Q: How does a binder cover a patch of exposed hydrophobic side chains while also satisfying the charges and backbone groups around it? That is the problem on UPF0102 protein EL26_12450 from Tumebacillus.

The target: MTNRRPETRKQLDPREQTDVRKQLAARAHHGSRNQPDLRKQLGDFGEGVASEYLLRGGYTILARNWRRRGGELDIVATDGRALVFVEVRTRSTRHFGTAEESVDWRKQRQVRKMASCFLYEGEAGENGYRDIRFDVVTVYVDRDSGEVRSIRHLPHAF

The starting 65-residue minibinder: MKIKKEVTIKMSIYEAEDEDGEVYDAANINVFVFDGDELSAKFFSADLNKDTDDWIKDILDFINR

Computed backbone of the complex, before any changes:
């Protein structure tokens, strides 16, 4: 039984639940039939988790969702020494199938191409970073609760 | 004062449609809780047209764990 909060009961939102979205707005979003939207939401959440994780680890976030023709960079960060291009993977595989941590070669090539564009456009500034890294951060999310179970940061993943 | 926890909440509000084509306001709510060096994170979905504080209570319960 959940704890009641009397002061918040005065929030009389006139919103009326509609069918499927009402079910999603509760804590039962894991059974959503609107999978394309949930996958985007899950991916966006995973990126947020990765960003907060990196910030706490002493990184500075230089860009997120940096897009150009040909692709996107999820997170561009620095630890003060290296310019780090971070690919974020969001997984809920604890209930399904075999999980792979590697980024396929096609995605690796896209990320390297976008990283070159990022550097060419001067988006890293003139800091003269000593190293360039391609990392993977994998965020494991419990599909049923929406809660992060673990985070794996793989430096130099490719 | 001593900071016990740091909480970041990102709420994104968007228009959604139900099966009948009725537009309503929906929210994605990402909650990040730092208790010292430990990060706990959870996402929530809410229907903002609903007269309920259930999702608010669920968020507060998560933060106070």
């Amino acid at each position: 039984m959940t704890n009641r909060r009397p002061e918040t009961r005065k929030q009389l939102d006139p919103r009326e639940q509609t069918d499927v979205r009402k079910q999603l707005a509760a804590r039962a979003h894991h059974g959503s039939r609107n999978q394309p939207d949930l996958r985007k939401q899950l991916g966006d959440f995973g990126e947020g988790v990765a960003s907060e994780y990196l910030l706490r680890g002493g990184y500075t976030i230089l860009a997120r969702n940096w897009r150009r023709r040909g692709g996107e960079l999820d997170i561009v960060a620095t630890d003060g020494r290296a310019l780090v291009f971070v690919e974020v993977r969001t997984r809920s595989t604890r209930h399904f199938g075999t999980a792979e941590e590697s980024v396929d070669w096609r995605k690796q090539r896209q990320v390297r191409k976008m990283a070159s564009c990022f550097l060419y456009e001067g988006e890293a500034g003139e800091n003269g970073y000593r190293d360039i890294r391609f990392d993977v951060v994998t965020v494991y999310v419990d599909r049923d609760s929406g809660e992060v179970r673990s985070i794996r940061h793989l430096p130099h993943a490719f | 004062m001593k900071i016990k926890k740091e909480v970041t909440i990102k709420m994104s509000i968007y228009e959604a449609e139900d099966e009948d084509g009725e537009v309503y306001d929906a929210a994605n709510i990402n909650v990040f809780v730092f208790d010292g060096d430990e990060l706990s994170a959870k996402f929530f979905s809410a229907d903002l047209n609903k007269d309920t504080d259930d999702w608010i209570k669920d968020i507060l319960d998560f933060i106070n764990r």

A: It needs both nonpolar packing and well-placed polar partners. This design, the first reference, lays its second and third strands against a target helix and loop. All structures and binding outcomes here are computed, not measured.

Q: What's the likely effect of the binder mutations Y24D and N49D?

A: Likely a loss in binding. Neither position, in the second strand and a loop respectively, holds a steady target contact before or after. The binder shifts, but the contacts don't explain the loss.

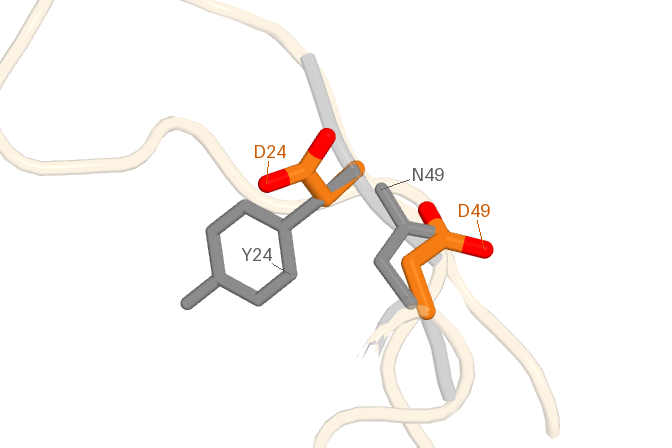
Y24D and N49D, with old side chains gray and new ones orange; target residues, blue in close-ups, are too distant to appear. These views use one predicted model apiece and draw its polar contacts as dashes; the description keeps to bonds found in a majority of the models.

Q: What verdict would you give Y14F, G36A and D53E?

A: Very unfavourable; predicted binding drops sharply, with no reliable placement on the target. In the reference, Y14 grazes target Q41, the G36 backbone hydrogen-bonds to target R56, and D53 has no steady partner. Alanine may distort a loop shape that glycine allows, though that mutation isn't isolated.

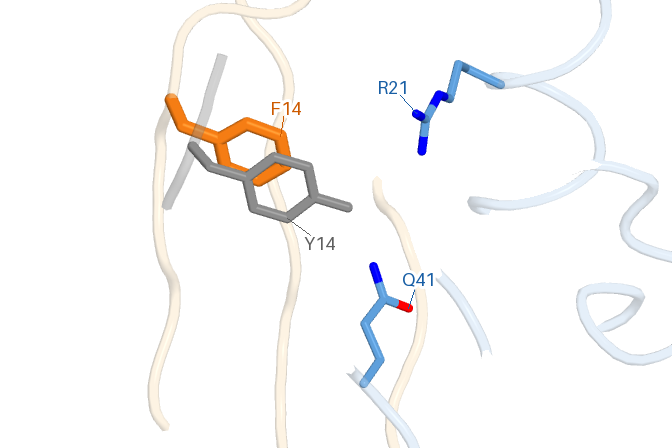
Y14F with target R21 and Q41.

Q: Do Y24N, N28D and D53K make a weaker binder?

A: Yes, much weaker in the prediction, which finds no convincing complex. Of the three, only N28 in the second strand engages the target in the reference, packing and hydrogen-bonding with its Q41. Aspartate removes the side-chain donor and adds a charge, which may spoil that pairing.

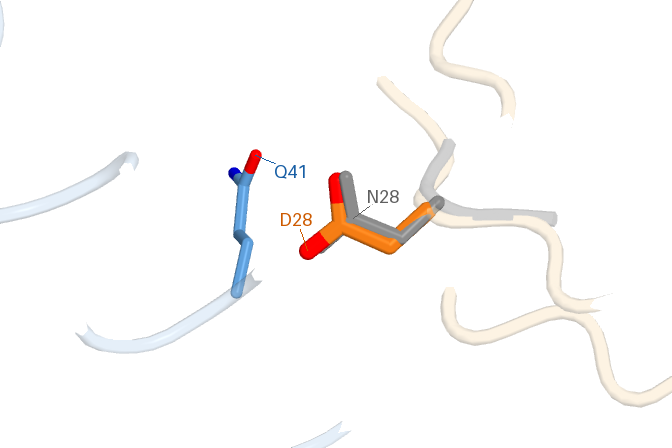
N28D with target Q41.

Q: What happens to binding with T8I and F32Y?

A: It likely stays put, so the reference stands. Either residue at 8 only brushes target E52. Y32 covers target G48, V49 and E52 as phenylalanine does, suggesting room for a hydroxyl. The binder shifts and its K10 gains a salt bridge to target E52, with no net benefit.

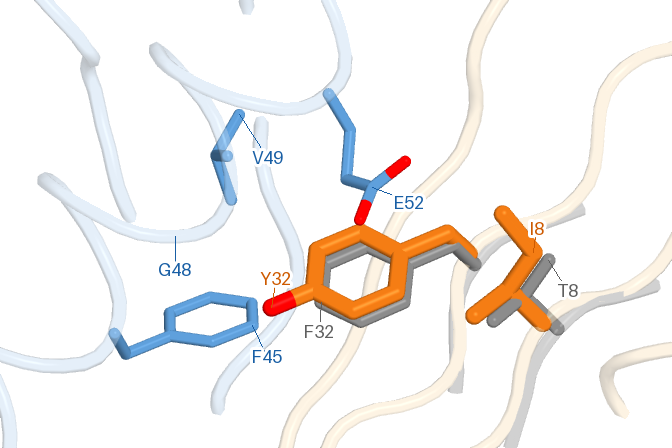
F32Y and T8I with target F45, G48, V49 and E52.

Q: Is the E19D, N30R, K57E variant predicted to be the better binder?

A: No, predicted far worse, with its position uncertain. In the reference, N30 in the second strand rests on target F45, K57 grazes target T2, and E19 has no steady contact. A long, charged arginine may fit poorly against that aromatic ring.

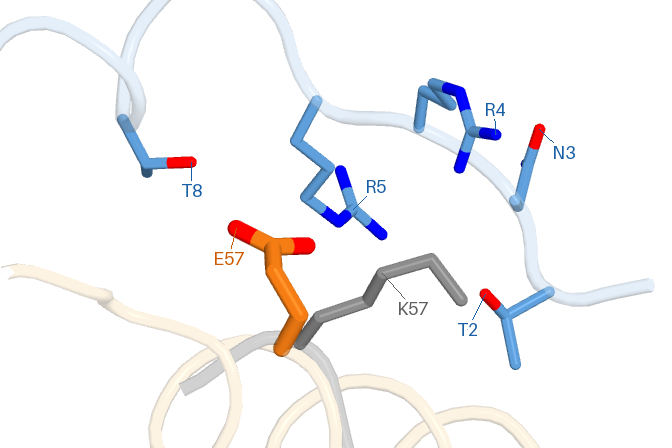
K57E with target T2, N3, R4, R5 and T8.

Q: What's the likely effect of F32L, A41F and D51E?

A: Likely a large loss, leaving no dependable pose. D51 has no steady partner in the reference, but F32 covers the target helix and A41 tucks against target F45 and V148, pairing backbones with the latter. Phenylalanine could crowd that pairing, and losing the ring at 32 may also cost.

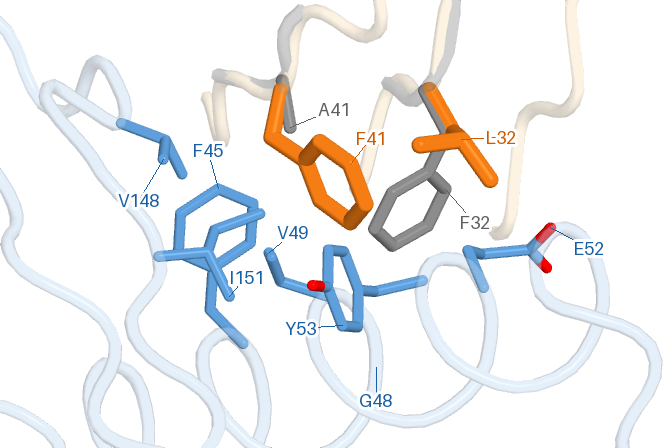
A41F and F32L with target F45, V49, E52 and V148.

Q: Your verdict on F32K and N49T?

A: Unfavourable; modelled binding goes down. K32 still lies against target V49 and E52 but loses target G48, while position 49 of the binder stays unengaged. A flat ring probably covers the surface over a helical glycine better than lysine does.

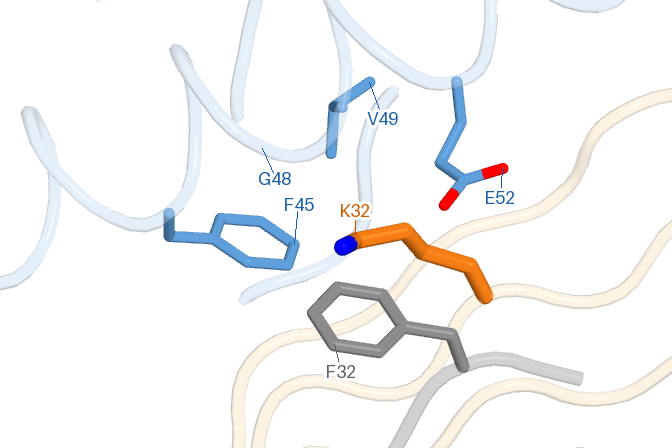
F32K with target F45, G48, V49 and E52.

Q: Would L39R, D47E and K57H weaken binding?

A: Yes, greatly, by prediction, and no clear pose emerges. In the reference, L39 in the third strand leans on target Y53, while D47 and K57 make little or no contact. Putting a charge in place of that nonpolar contact is a plausible cause.

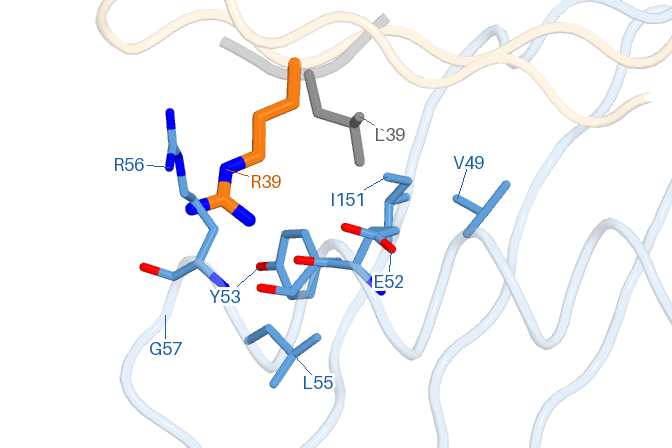
L39R with target V49, Y53, R56 and I151.

Q: What happens with Y24R, F34R and D53G?

A: Binding likely goes down. F34, in the second strand, lies against target E52 and R56, which R34 hardly reaches, perhaps because the two arginines repel. Positions 24 and 53 remain unengaged, and a new contact between binder F32 and target F45 doesn't compensate.

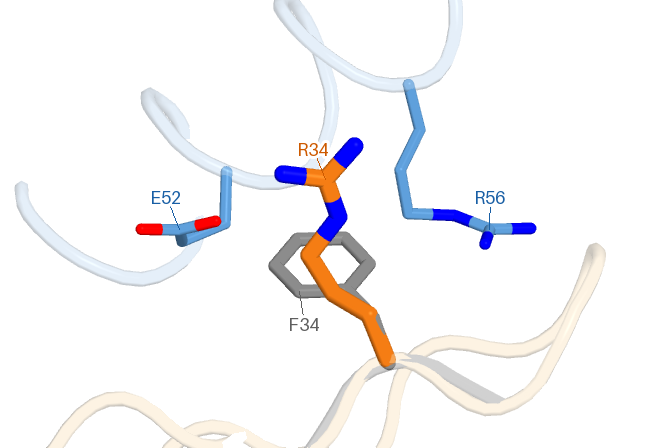
F34R with target E52 and R56.

Q: Is the F43Q, S45Y, K50A variant predicted to bind better?

A: No, predicted comparable, so it isn't kept. In the third strand, Q43 gives up packing with target L38 and L42, retains target F45 and the backbone bond to target G146, and hydrogen-bonds to the target's Q41 backbone. Y45 turns a glancing contact into packing with target R21 and L24, while position 50 stays free. Binder N28 loses its bond to target Q41, so gains and losses may cancel.

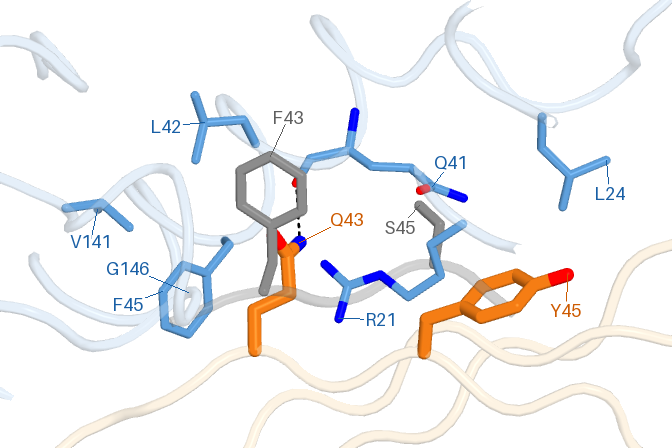
F43Q and S45Y with target R21, L24, Q41, F45 and G146.

Q: What's the likely effect of E17R, S45E and R65M?

A: Likely a loss. The terminal R65 forms a salt bridge with target E147 that methionine cannot replace. That may be the cause, since positions 17 and 45 make little or no contact either way.

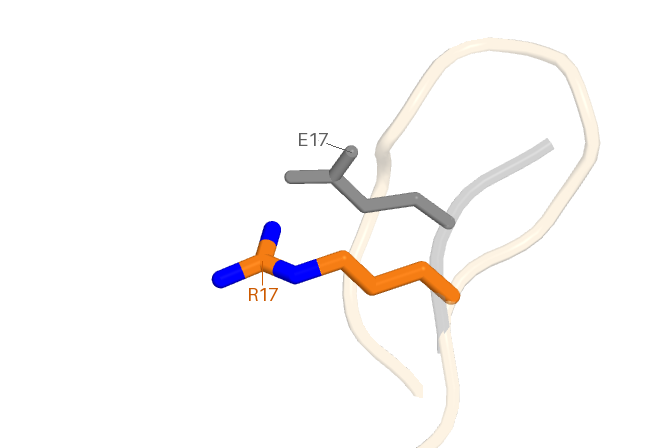
E17R, with no target residue close enough to draw.

Q: How would you judge N30S, F43M and K50A?

A: Favourable; predicted binding goes up, making this the reference. S30 keeps the contact with target F45. M43 loses target L38 but retains target L42 and F45 and the backbone bond to target G146. A50 has no steady partner, and binder N28 again loses its hydrogen bond. A smaller residue and a flexible nonpolar one may settle better around the target's ring, though neither earns credit alone.

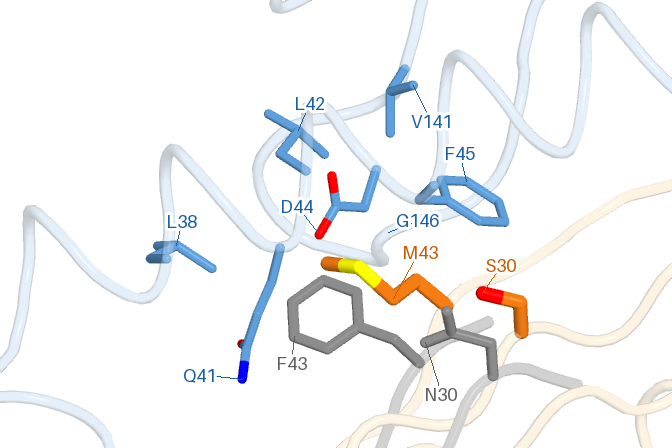
F43M and N30S with target L38, L42, F45 and G146.

Q: Do I13V, D35V and D54E make that reference weaker?

A: Not weaker; predicted stronger, in fact, and all three carry forward. None of these strand and helix positions touches the target steadily before or after. The pose changes, but direct contacts offer no explanation.

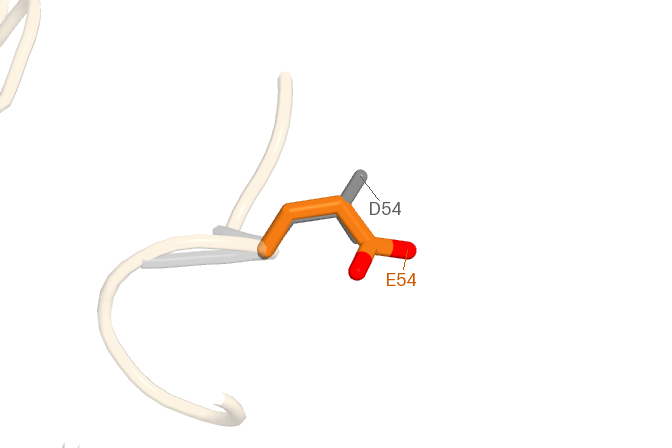
D54E, with no target residue close enough to draw.

Q: What happens with D18V, K42E and R65L?

A: Binding likely falls steeply, and the placement becomes unreliable. In the reference, D18 skims target T8, while K42 packs against target E147 and R65 forms a salt bridge with it. Removing both positive charges and adding a negative one probably makes that neighbourhood repulsive.

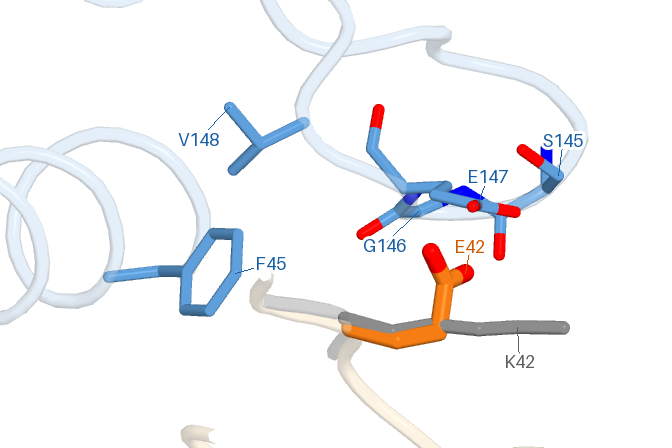
K42E with target S145, G146, E147 and V148.

Q: Is the S30G, R65K variant predicted to be better?

A: No, predicted worse. G30 scarcely reaches target F45, whereas K65 preserves the salt bridge to target E147. That points toward lost packing or a looser strand at 30, without clearing lysine.

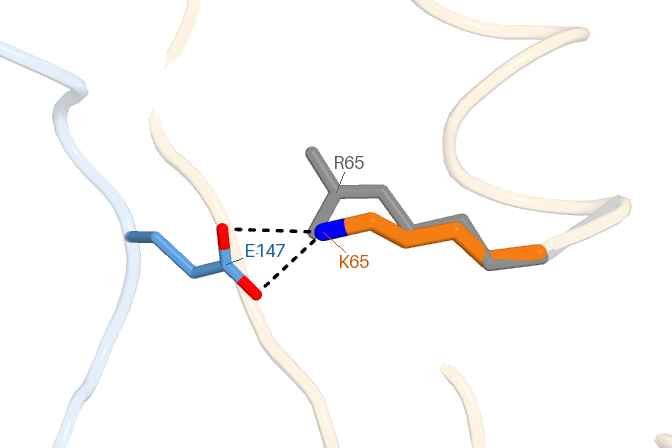
R65K with target E147.

Q: What's the likely effect of V23T and L39F?

A: Likely a loss. Position 23 stays out of contact, while F39 trades leucine's partner, target Y53, for target V49 and I151. The bulkier ring may push the binder into a poorer fit, so hydrophobicity alone seems insufficient.

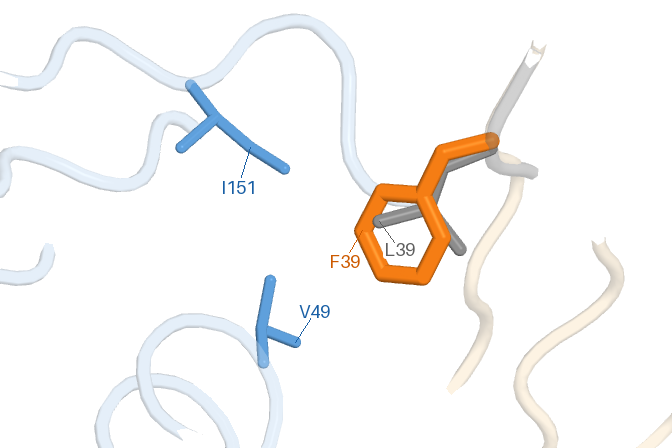
L39F with target V49 and I151.

Q: What verdict would you give Y14I and D18L?

A: Favourable; computed binding rises, and this becomes the reference. In the first strand, position 14 leaves target P36 and just brushes target R33. Position 18 goes from skimming target T8 to packing against that arginine. Binder E17 gains hydrogen bonds to target N34 and D37, including a backbone pairing with N34. Leucine may suit the arginine's hydrocarbon stem and help align the loop, though the two mutations aren't separated.

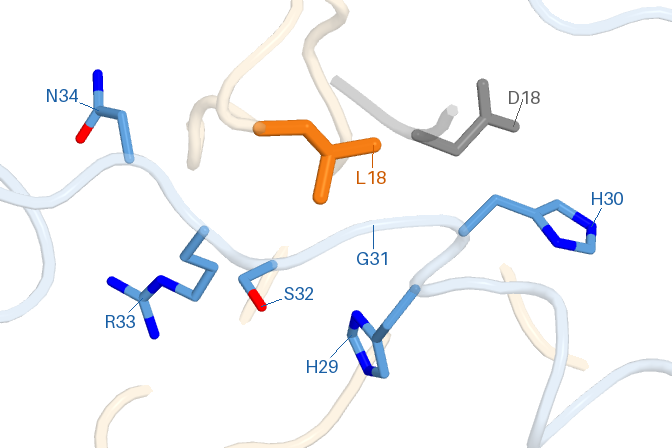
D18L with target H29 through N34.

Q: Would E17K and K42I weaken binding?

A: Yes, a far weaker binder is predicted. K17 loses those hydrogen bonds and merely grazes target Q35, while binder E19 and Y24 let go of target S32 and R33. I42 still meets target E147 and adds target G146, but lacks lysine's complementary charge. Either change could contribute.

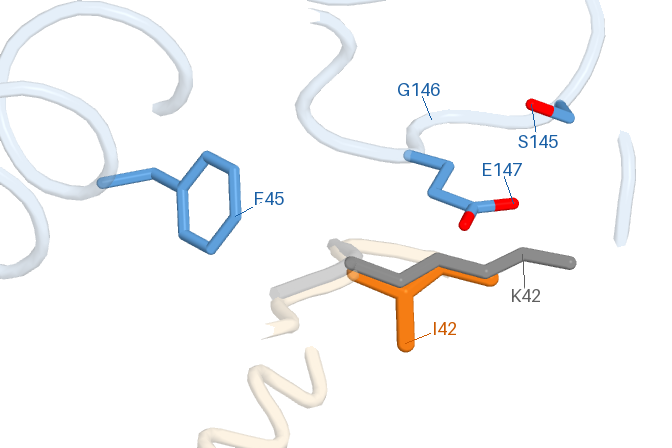
K42I with target F45, S145, G146 and E147.

Q: What happens with M43E and A50M?

A: Binding likely goes far down. E43 keeps target F45 and the backbone bond to target G146 but loses packing with target Q41, L42 and G146. Position 50 swaps faint contacts with target A25 and A28 for one with target Q23, and binder E17 loses its hydrogen bonds. Since neutral glutamine is tolerated at 43 in an earlier trial, burying a charge is a plausible culprit.

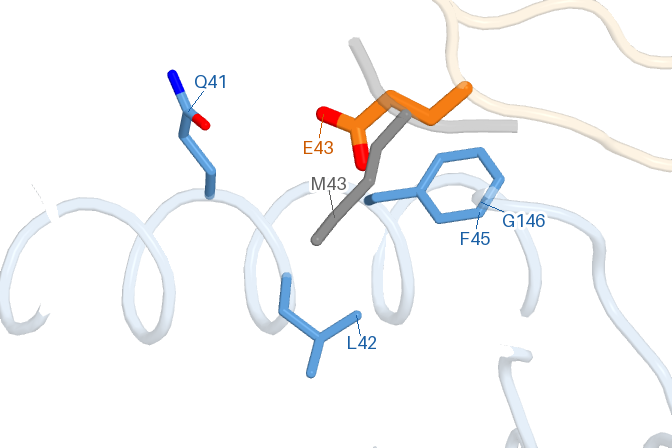
M43E with target Q41, L42, F45 and G146.

Q: Which design is best overall?

A: The one carrying I13V, Y14I, D18L, N30S, D35V, F43M, K50A and D54E. It is predicted to bind far better than the start, with a confidently modelled interface.

Its sequence: MKIKKEVTIKMSVIEAELEDGEVYDAANISVFVFVGDELSAKMFSADLNADTDEWIKDILDFINR

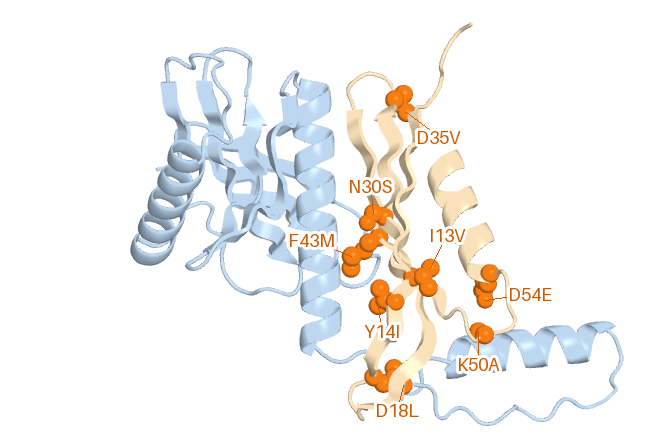
The final complex, with target pale blue, binder pale orange and side chains that differ from the start as orange spheres.

Q: What does this target want from a binder?

A: The predictions favour a close, uncharged fit around target F45: serine at binder position 30, alanine at 41 and methionine at 43, with backbone bonds to target G146 and V148. Along the target helix, they favour aromatic rings at binder 32 and 34, glycine at 36 and leucine at 39. At the edges, they favour positive K42 and R65 beside target E147, and E17 and L18 against the target loop around R33 and N34.

Because the mutations come in groups, the warnings are inferences: avoid charges at binder 30, 32, 34, 39 and 43, extra bulk at 39 and 41, and loss of the positive partners for target E147.